Exploring an antibody interface with cystatin cpi-2

The target was cystatin cpi-2, a cysteine protease inhibitor from the parasitic worm Brugia malayi. The site combined a helical face bearing several glutamates with neighbouring strands and loops, one of which presented a tryptophan.

Target sequence: LIHRREIPHMESKGQMQRGQVLLGGWQERSPEDNEILELLPSVLTKVNQQSNDEYHLMPIKLLNVSSQVVAGVKYKMEVQVARSECKKSASEQVNLKTCKKLEGHPDQVMTLEVWEKPWEDFLQVNILETKVLSSV

Starting antibody Fv: VH: EVQLVQSGAEVKKPGASVKVSCKASGYIFILFNIHWVRQAPGQGLEWIGGIKPLDGKTIYRRKFQGRVTMTADTSTSTVYMELSSLRSEDTAVYYCARKRLFSLHYWGQGTLVTVSS VL: DVQVTQSPSSLSASVGDRVTITCRSSQSALNSYGFYTLSWYLHKPGKAPQLLIYEGSNRASGVPDRFSGSGSGTDFTLTISSLQPEDFATYYCMQYYDGRITFGQGTKVEIK

A model of the two together, with the target as the first chain:
């Protein structure tokens, strides 16, 4: 509770926190989970819709992910992405997995909040943070 | 891992009903809609209908309206499809499948229903 | 009522051939959220159908990269770049629309 947040967390509270894993708590997920990886292209479609960039961002690697059951599922993801050679002006549908990475541009790590309500075909993506990686 | 496990094969006489079960595991059952698809011998895939386990609402292909009933039991994470007034042309393998967004990503193993005199 | 038509209804091919199957929907498969609602499935007798391509062009997990999907609007194509022995099967496109599903009639790919 807010009023006790300034008091150091004491030992017995850790046991209560463990027993307080309730429906709606955040849970770490494997970044290799096929169900999550299959959602990733749809997430990137939404990310690219929010960008004025001439080129599509393509996924490079899912770095970590956690999920929370609410009205649907919320995911918090860190995704390594790269600018691709695939232009948004192309008339044919872009397959981000076959786009070539645009050389000369550093990769980025985006922190995304994804809200999925599968029963009503709803997917919302909020970009919480973007970090540009140093050239390696 | 997501799994859909269906009930075993059935043999029925014309005019009877059949109820096929599809038990889901490895995901939160009420969040995802389940669709039923069948294939009769020598025929293509045919959509029968779908159910939203969250509230029990259904959508049926018009051809099956009035003969099919789909239900969901959230306590057992199981969907049922009942087809009544069976005819020989209802002989088919019946599949349940879980939809995510706009595609059927996971499928049950199929249930053969044979309708014969 | 959405209609989905595949072409051809059957074809004969040899291992190593490039195979192209087309799918036409009676209305655009691009929904108001910007997703294509067209998908492709492989089906062999005695097995459950297997998702190959979702949302028009995304390869499902475990699907070899010789399979690709493309297209826009009402016209979509499944391509198998180099046919393998395990690829002889029947292929279906599917459109999802307003809670409903329509399958194409299928394309049977047979050994030449």

All structures, and every verdict on whether binding rose, fell or held, were computed rather than measured. Each mutant was compared with its parent, the best design up to that point. Numbering was sequential along each chain.

1. The replacements were F to Y at heavy-chain position 102, which lay against target D121, and Y to N at light-chain position 33, whose backbone hydrogen-bonded to target K46 and Q49. Computed binding went up, and this mutant became the parent. The new residues kept the D121 and Q49 contacts, leaving no obvious explanation for the gain.

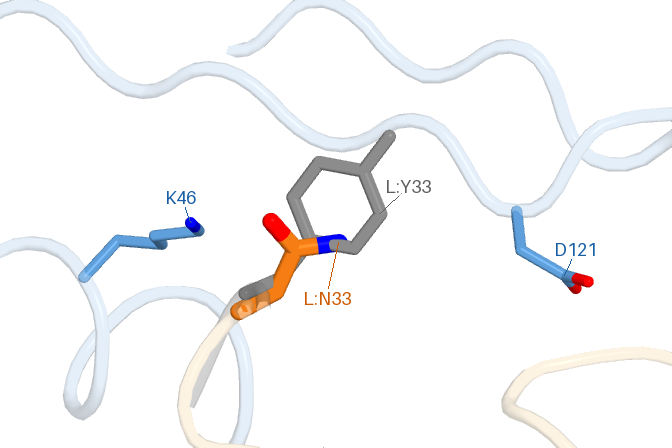
Light-chain Y to N at position 33, with the old side chain gray, the new one orange and target K46 and D121 blue. Only one of the repeated predictions is pictured each time, with dashes for its possible hydrogen bonds; a bond that most other predictions lack is treated as absent in the text.

2. L to R at heavy-chain position 54, which rested on target W119, came with G to A at light-chain position 56, which grazed target Q93. The pair was predicted to be slightly helpful and was carried forward. Arginine still met W119, while alanine packed against Q93, its added methyl group perhaps improving the fit to that loop.

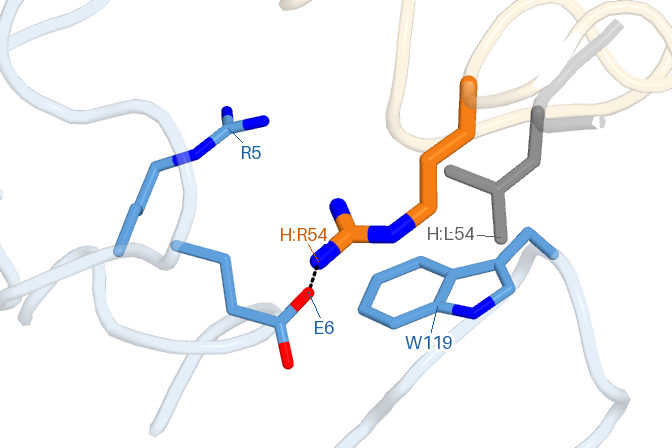
Heavy-chain L to R at position 54, with target R5, E6 and W119.

3. This mutant combined F to L at heavy-chain position 32 with A to T at light-chain position 56, where the parent touched target P118 and Q93, respectively. Computed binding held level, so the parent stayed. Both contacts survived, suggesting some latitude in side-chain size.

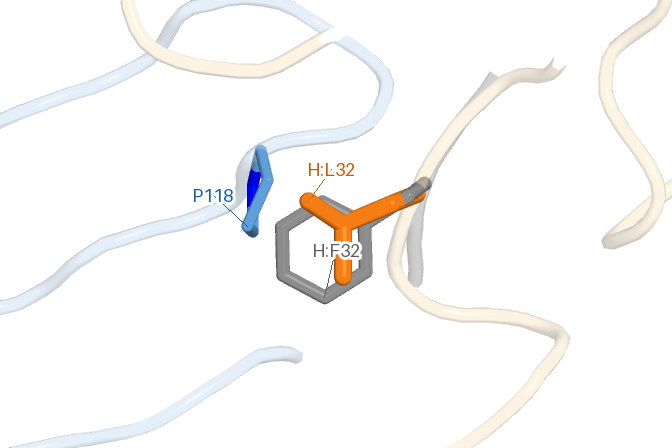
Heavy-chain F to L at position 32, with target P118.

4. I to T at heavy-chain position 30, which touched target I7, accompanied N to K at light-chain position 33, whose backbone bonded to target K46 and Q49. The pair was predicted to be harmless but was not kept. The antibody shifted, and lysine hydrogen-bonded to the target D121 backbone, possibly offsetting contacts lost at target Q93 and V94.

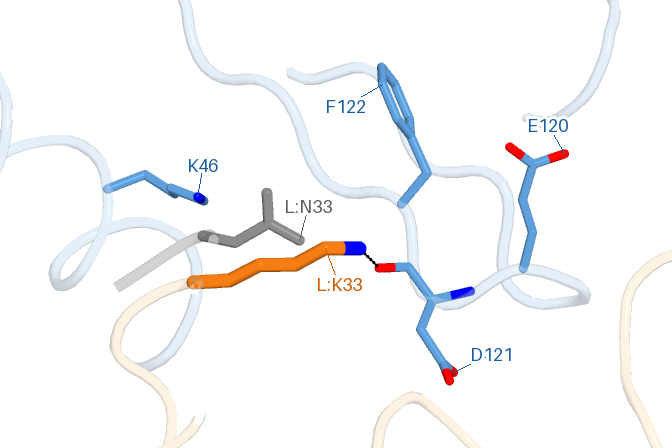
Light-chain N to K at position 33, with target K46, E120 and D121.

5. The heavy chain received I to Y at position 30, beside target I7, and K to N at position 99, which formed a salt bridge with target D121. By the model, binding was about as likely, and the parent remained. Tyrosine only brushed target V69 and asparagine scarcely reached D121, so the salt bridge appeared dispensable.

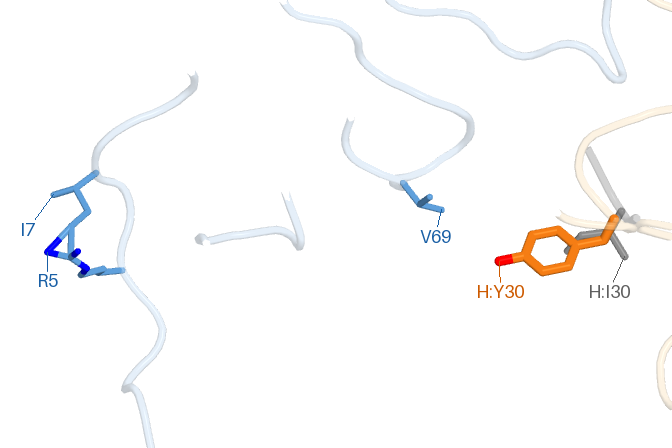
Heavy-chain I to Y at position 30, with target R5, I7 and V69.

6. L to H at heavy-chain position 101, loosely touching target L39, S42 and D121, joined F to L at light-chain position 35, which covered target S42, T45 and K46. Computed binding hardly moved, and neither was retained. Histidine settled against L39, while leucine lost K46 but held S42 and T45, apparently preserving enough packing along the helix.

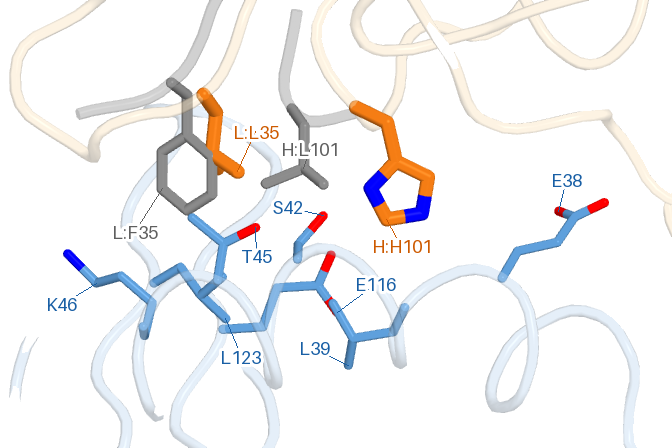
Light-chain F to L at position 35 and heavy-chain L to H at position 101, with target L39, S42, T45 and K46.

7. The heavy-chain replacements were I to T at position 28, which contacted target V69, and R to F at position 54, which contacted target W119. The model rated this mutant less likely to bind, and it was dropped. Phenylalanine kept W119, but threonine left V69. Losing that hydrophobic contact may have contributed, though neither replacement was tested alone.

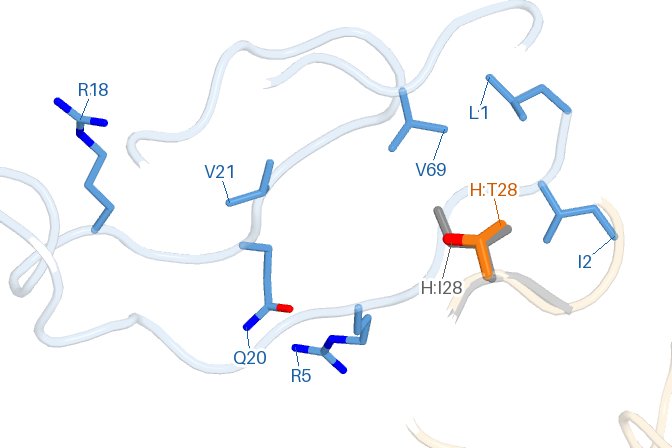
Heavy-chain I to T at position 28, with target L1, I2 and V69.

8. I to T at heavy-chain position 28, beside target V69, was now paired with N to E at light-chain position 33, whose backbone bonded to target K46 and Q49. Predicted binding was essentially unchanged, leaving the parent in place. In a shifted pose, threonine had no stable contact, while glutamate formed a possibly compensating salt bridge with K46.

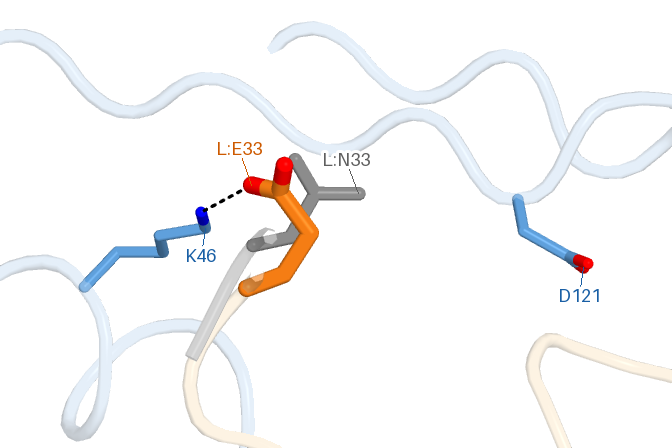
Light-chain N to E at position 33, with target K46 and D121.

9. N to V at heavy-chain position 33, which touched target W119 and bonded to its backbone, came with Y to T at light-chain position 36, which leaned on target Q93. These were predicted to be harmless and were not adopted. Valine kept the packing without the hydrogen bond, and threonine gained one to Q93, plausibly an even exchange.

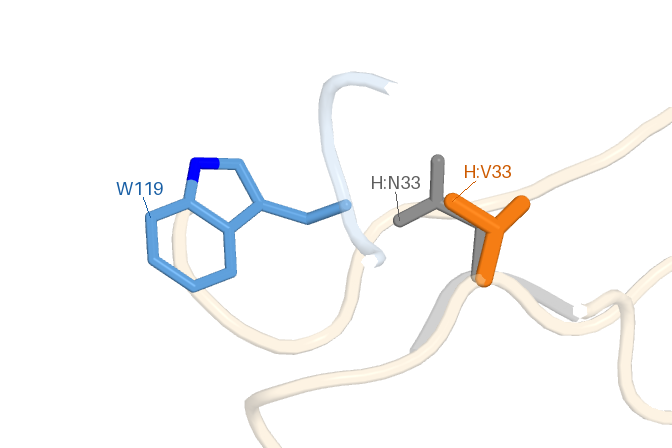
Heavy-chain N to V at position 33, with target W119.

10. K to D at heavy-chain position 99, the salt-bridge partner of target D121, accompanied F to E at light-chain position 35, which lay across target S42, T45 and K46. Computed binding went down, and the parent stayed. The antibody moved, with glutamate hydrogen-bonding to S42 and T45 and aspartate finding no steady partner. Repulsion from D121, or the cost of burying a charge against the helix, could explain the decline.

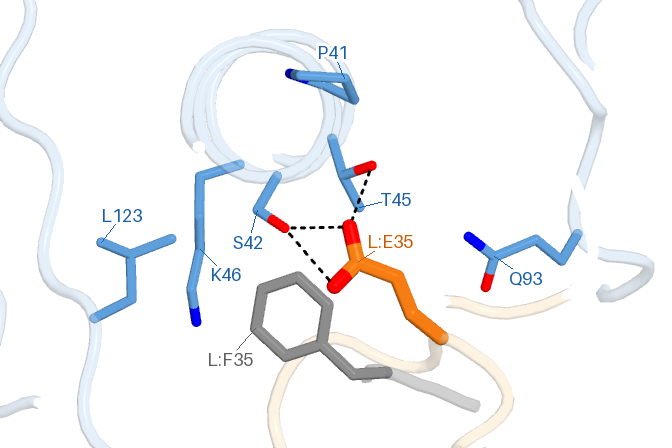
Light-chain F to E at position 35, with target S42, T45, K46 and Q93.

11. The heavy chain took R to F at position 54, against target W119, and K to S at position 99, bridged to target D121. Modelled binding stayed about the same, and neither was kept. Serine made no lasting contact, while phenylalanine added target I7, P8 and H9. That extra packing may have helped, but position 99 again seemed to accept a neutral residue.

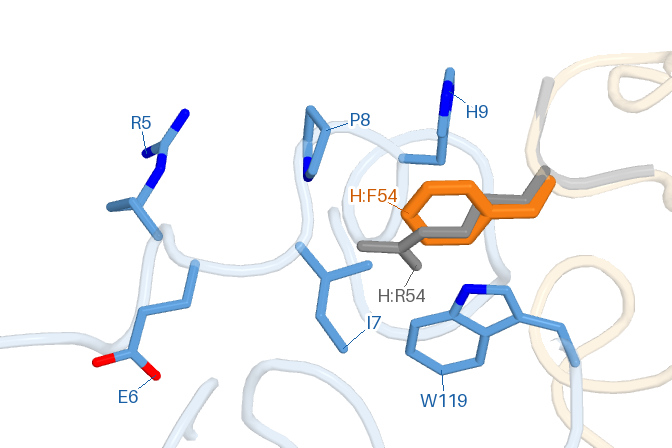
Heavy-chain R to F at position 54, with target I7, P8, H9 and W119.

12. N to I at heavy-chain position 33, bonded to the target W119 backbone, joined R to Y at heavy-chain position 100, which formed salt bridges with target E35 and E116 and touched L39. The combination was predicted to be harmless, and the parent remained. The pose shifted, with isoleucine against W119. Tyrosine lay against target E35, E116 and P118 and hydrogen-bonded to E116, probably making up for the salt bridges.

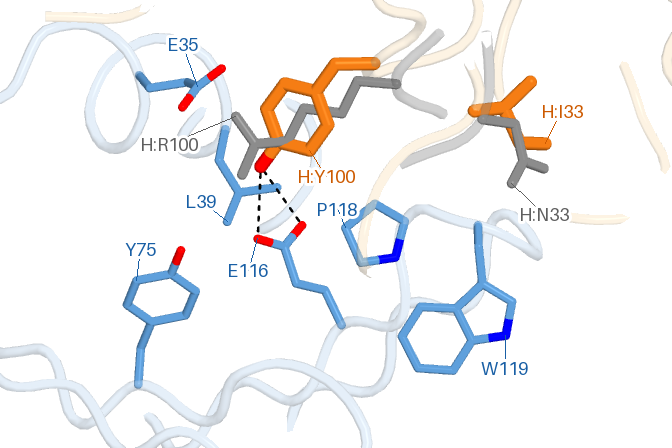
Heavy-chain R to Y at position 100 and N to I at position 33, with target E35, E116, P118 and W119.

13. The light chain received R to Q at position 59, which skimmed target N95 and T98, and Y to D at position 97, which had no stable target contact. This mutant was more likely to bind, by the model, and became the parent. Glutamine only grazed N95 and aspartate engaged nothing steadily, so contacts did not explain the gain. Reduced positive charge was one possibility.

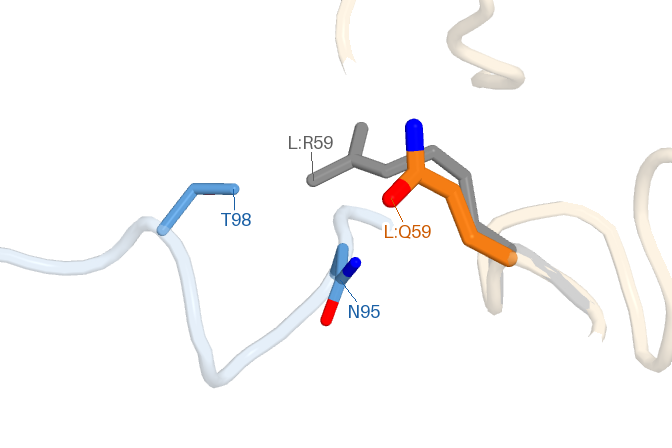
Light-chain R to Q at position 59, with target N95 and T98.

14. L to F at heavy-chain position 101, against target L39, was combined with Q to L at light-chain position 59, lightly touching target N95. Computed binding went down slightly, and both were discarded. Leucine stayed near N95, while phenylalanine contacted target E38 and L39. Heavy-chain R100 lost its L39 contact, although that had also happened without a predicted penalty, leaving the cause unclear.

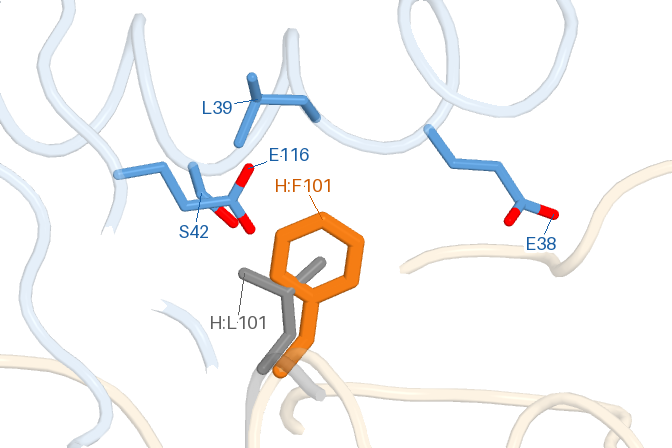
Heavy-chain L to F at position 101, with target E38 and L39.

15. The light-chain replacements were N to K at position 33, whose backbone bonded to target Q49, and Q to R at position 59, near target N95. Together they were predicted to be harmful, so the parent stood. Lysine again reached the target D121 backbone, and arginine approached target K97. Since mutant 4 had tolerated this lysine, repulsion between arginine and K97 seemed the likelier cause.

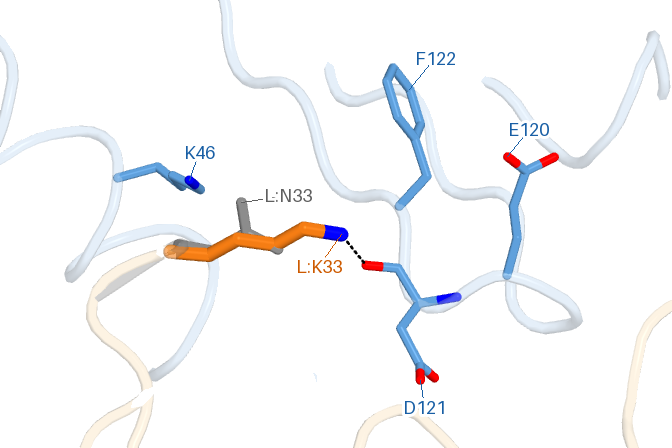
Light-chain N to K at position 33, with target K46, D121 and F122.

16. R to V at heavy-chain position 54, on target W119, came with S to I at light-chain position 57, which nestled against target Q93, V94 and N95. The model found binding slightly less likely, and the mutant was set aside. Valine retained W119, but isoleucine lacked serine's hydrogen bond to the V94 backbone, perhaps a small cost.

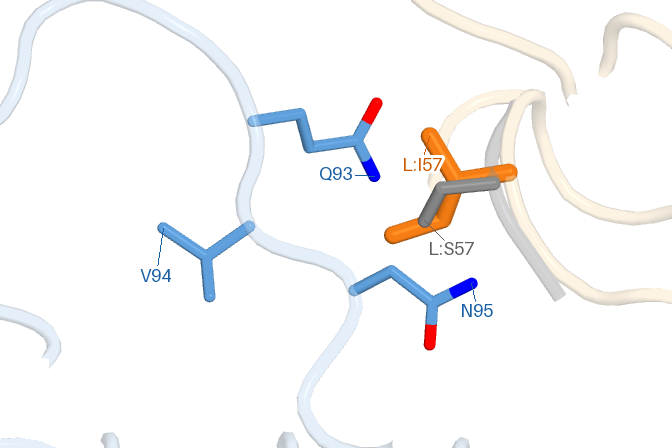
Light-chain S to I at position 57, with target Q93, V94 and N95.

17. The heavy chain took R to L at position 54, on target W119, and R to L at position 100, bridged to target E35 and E116. Computed binding went down sharply, and the parent was retained. Heavy-chain L54 still met W119, but L100 only skimmed the glutamates, and heavy-chain N33 lost hold of W119. Leucine had already served at position 54, so the likelier cause was the loss of polar bonding at position 100.

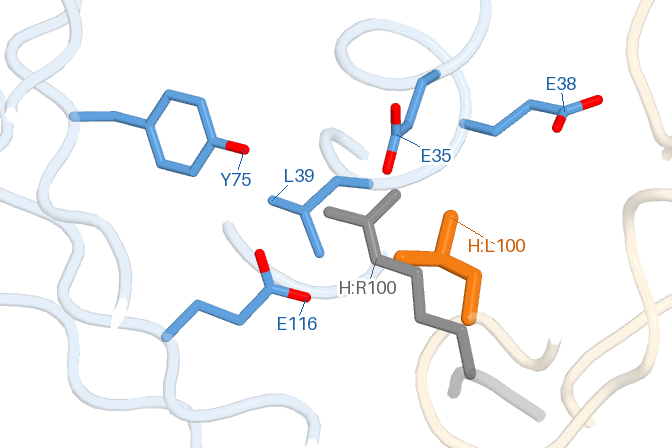
Heavy-chain R to L at position 100, with target E35, E38, L39 and E116.

The best design was mutant 13, predicted to bind far better than the starting antibody. It carried the new residues R54 and Y102 in the heavy chain, and N33, A56, Q59 and D97 in the light chain.

Final antibody Fv: VH: EVQLVQSGAEVKKPGASVKVSCKASGYIFILFNIHWVRQAPGQGLEWIGGIKPRDGKTIYRRKFQGRVTMTADTSTSTVYMELSSLRSEDTAVYYCARKRLYSLHYWGQGTLVTVSS VL: DVQVTQSPSSLSASVGDRVTITCRSSQSALNSNGFYTLSWYLHKPGKAPQLLIYEASNQASGVPDRFSGSGSGTDFTLTISSLQPEDFATYYCMQYDDGRITFGQGTKVEIK

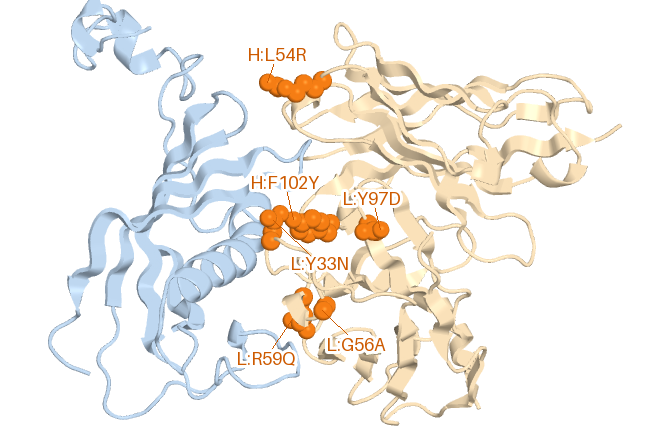
The final complex, with the target pale blue, the antibody pale orange and side chains that differ from the start as orange spheres.

Overall, the predictions favored polar partners for the target's acidic patch of E35, E38 and E116, supplied by heavy-chain R98, R100, H105 and Y106. Position 100 appeared to need a large hydrogen-bond donor, arginine or tyrosine. Heavy-chain positions 31 to 33, 52 and 54 enclosed target P118 and W119, with varied side chains able to pack at 32, 33 and 54. The favored light chain placed a hydrophobic residue at position 35 against the helix, and small residues at 56 and 57 against the target's Q93 to N95 loop, with serine at 57 bonding to its backbone.

Because replacements came in pairs, the cautions remained inferences. The predictions argued most against leucine at heavy-chain position 100, then against arginine at light-chain position 59 and acidic residues placed together at heavy-chain 99 and light-chain 35.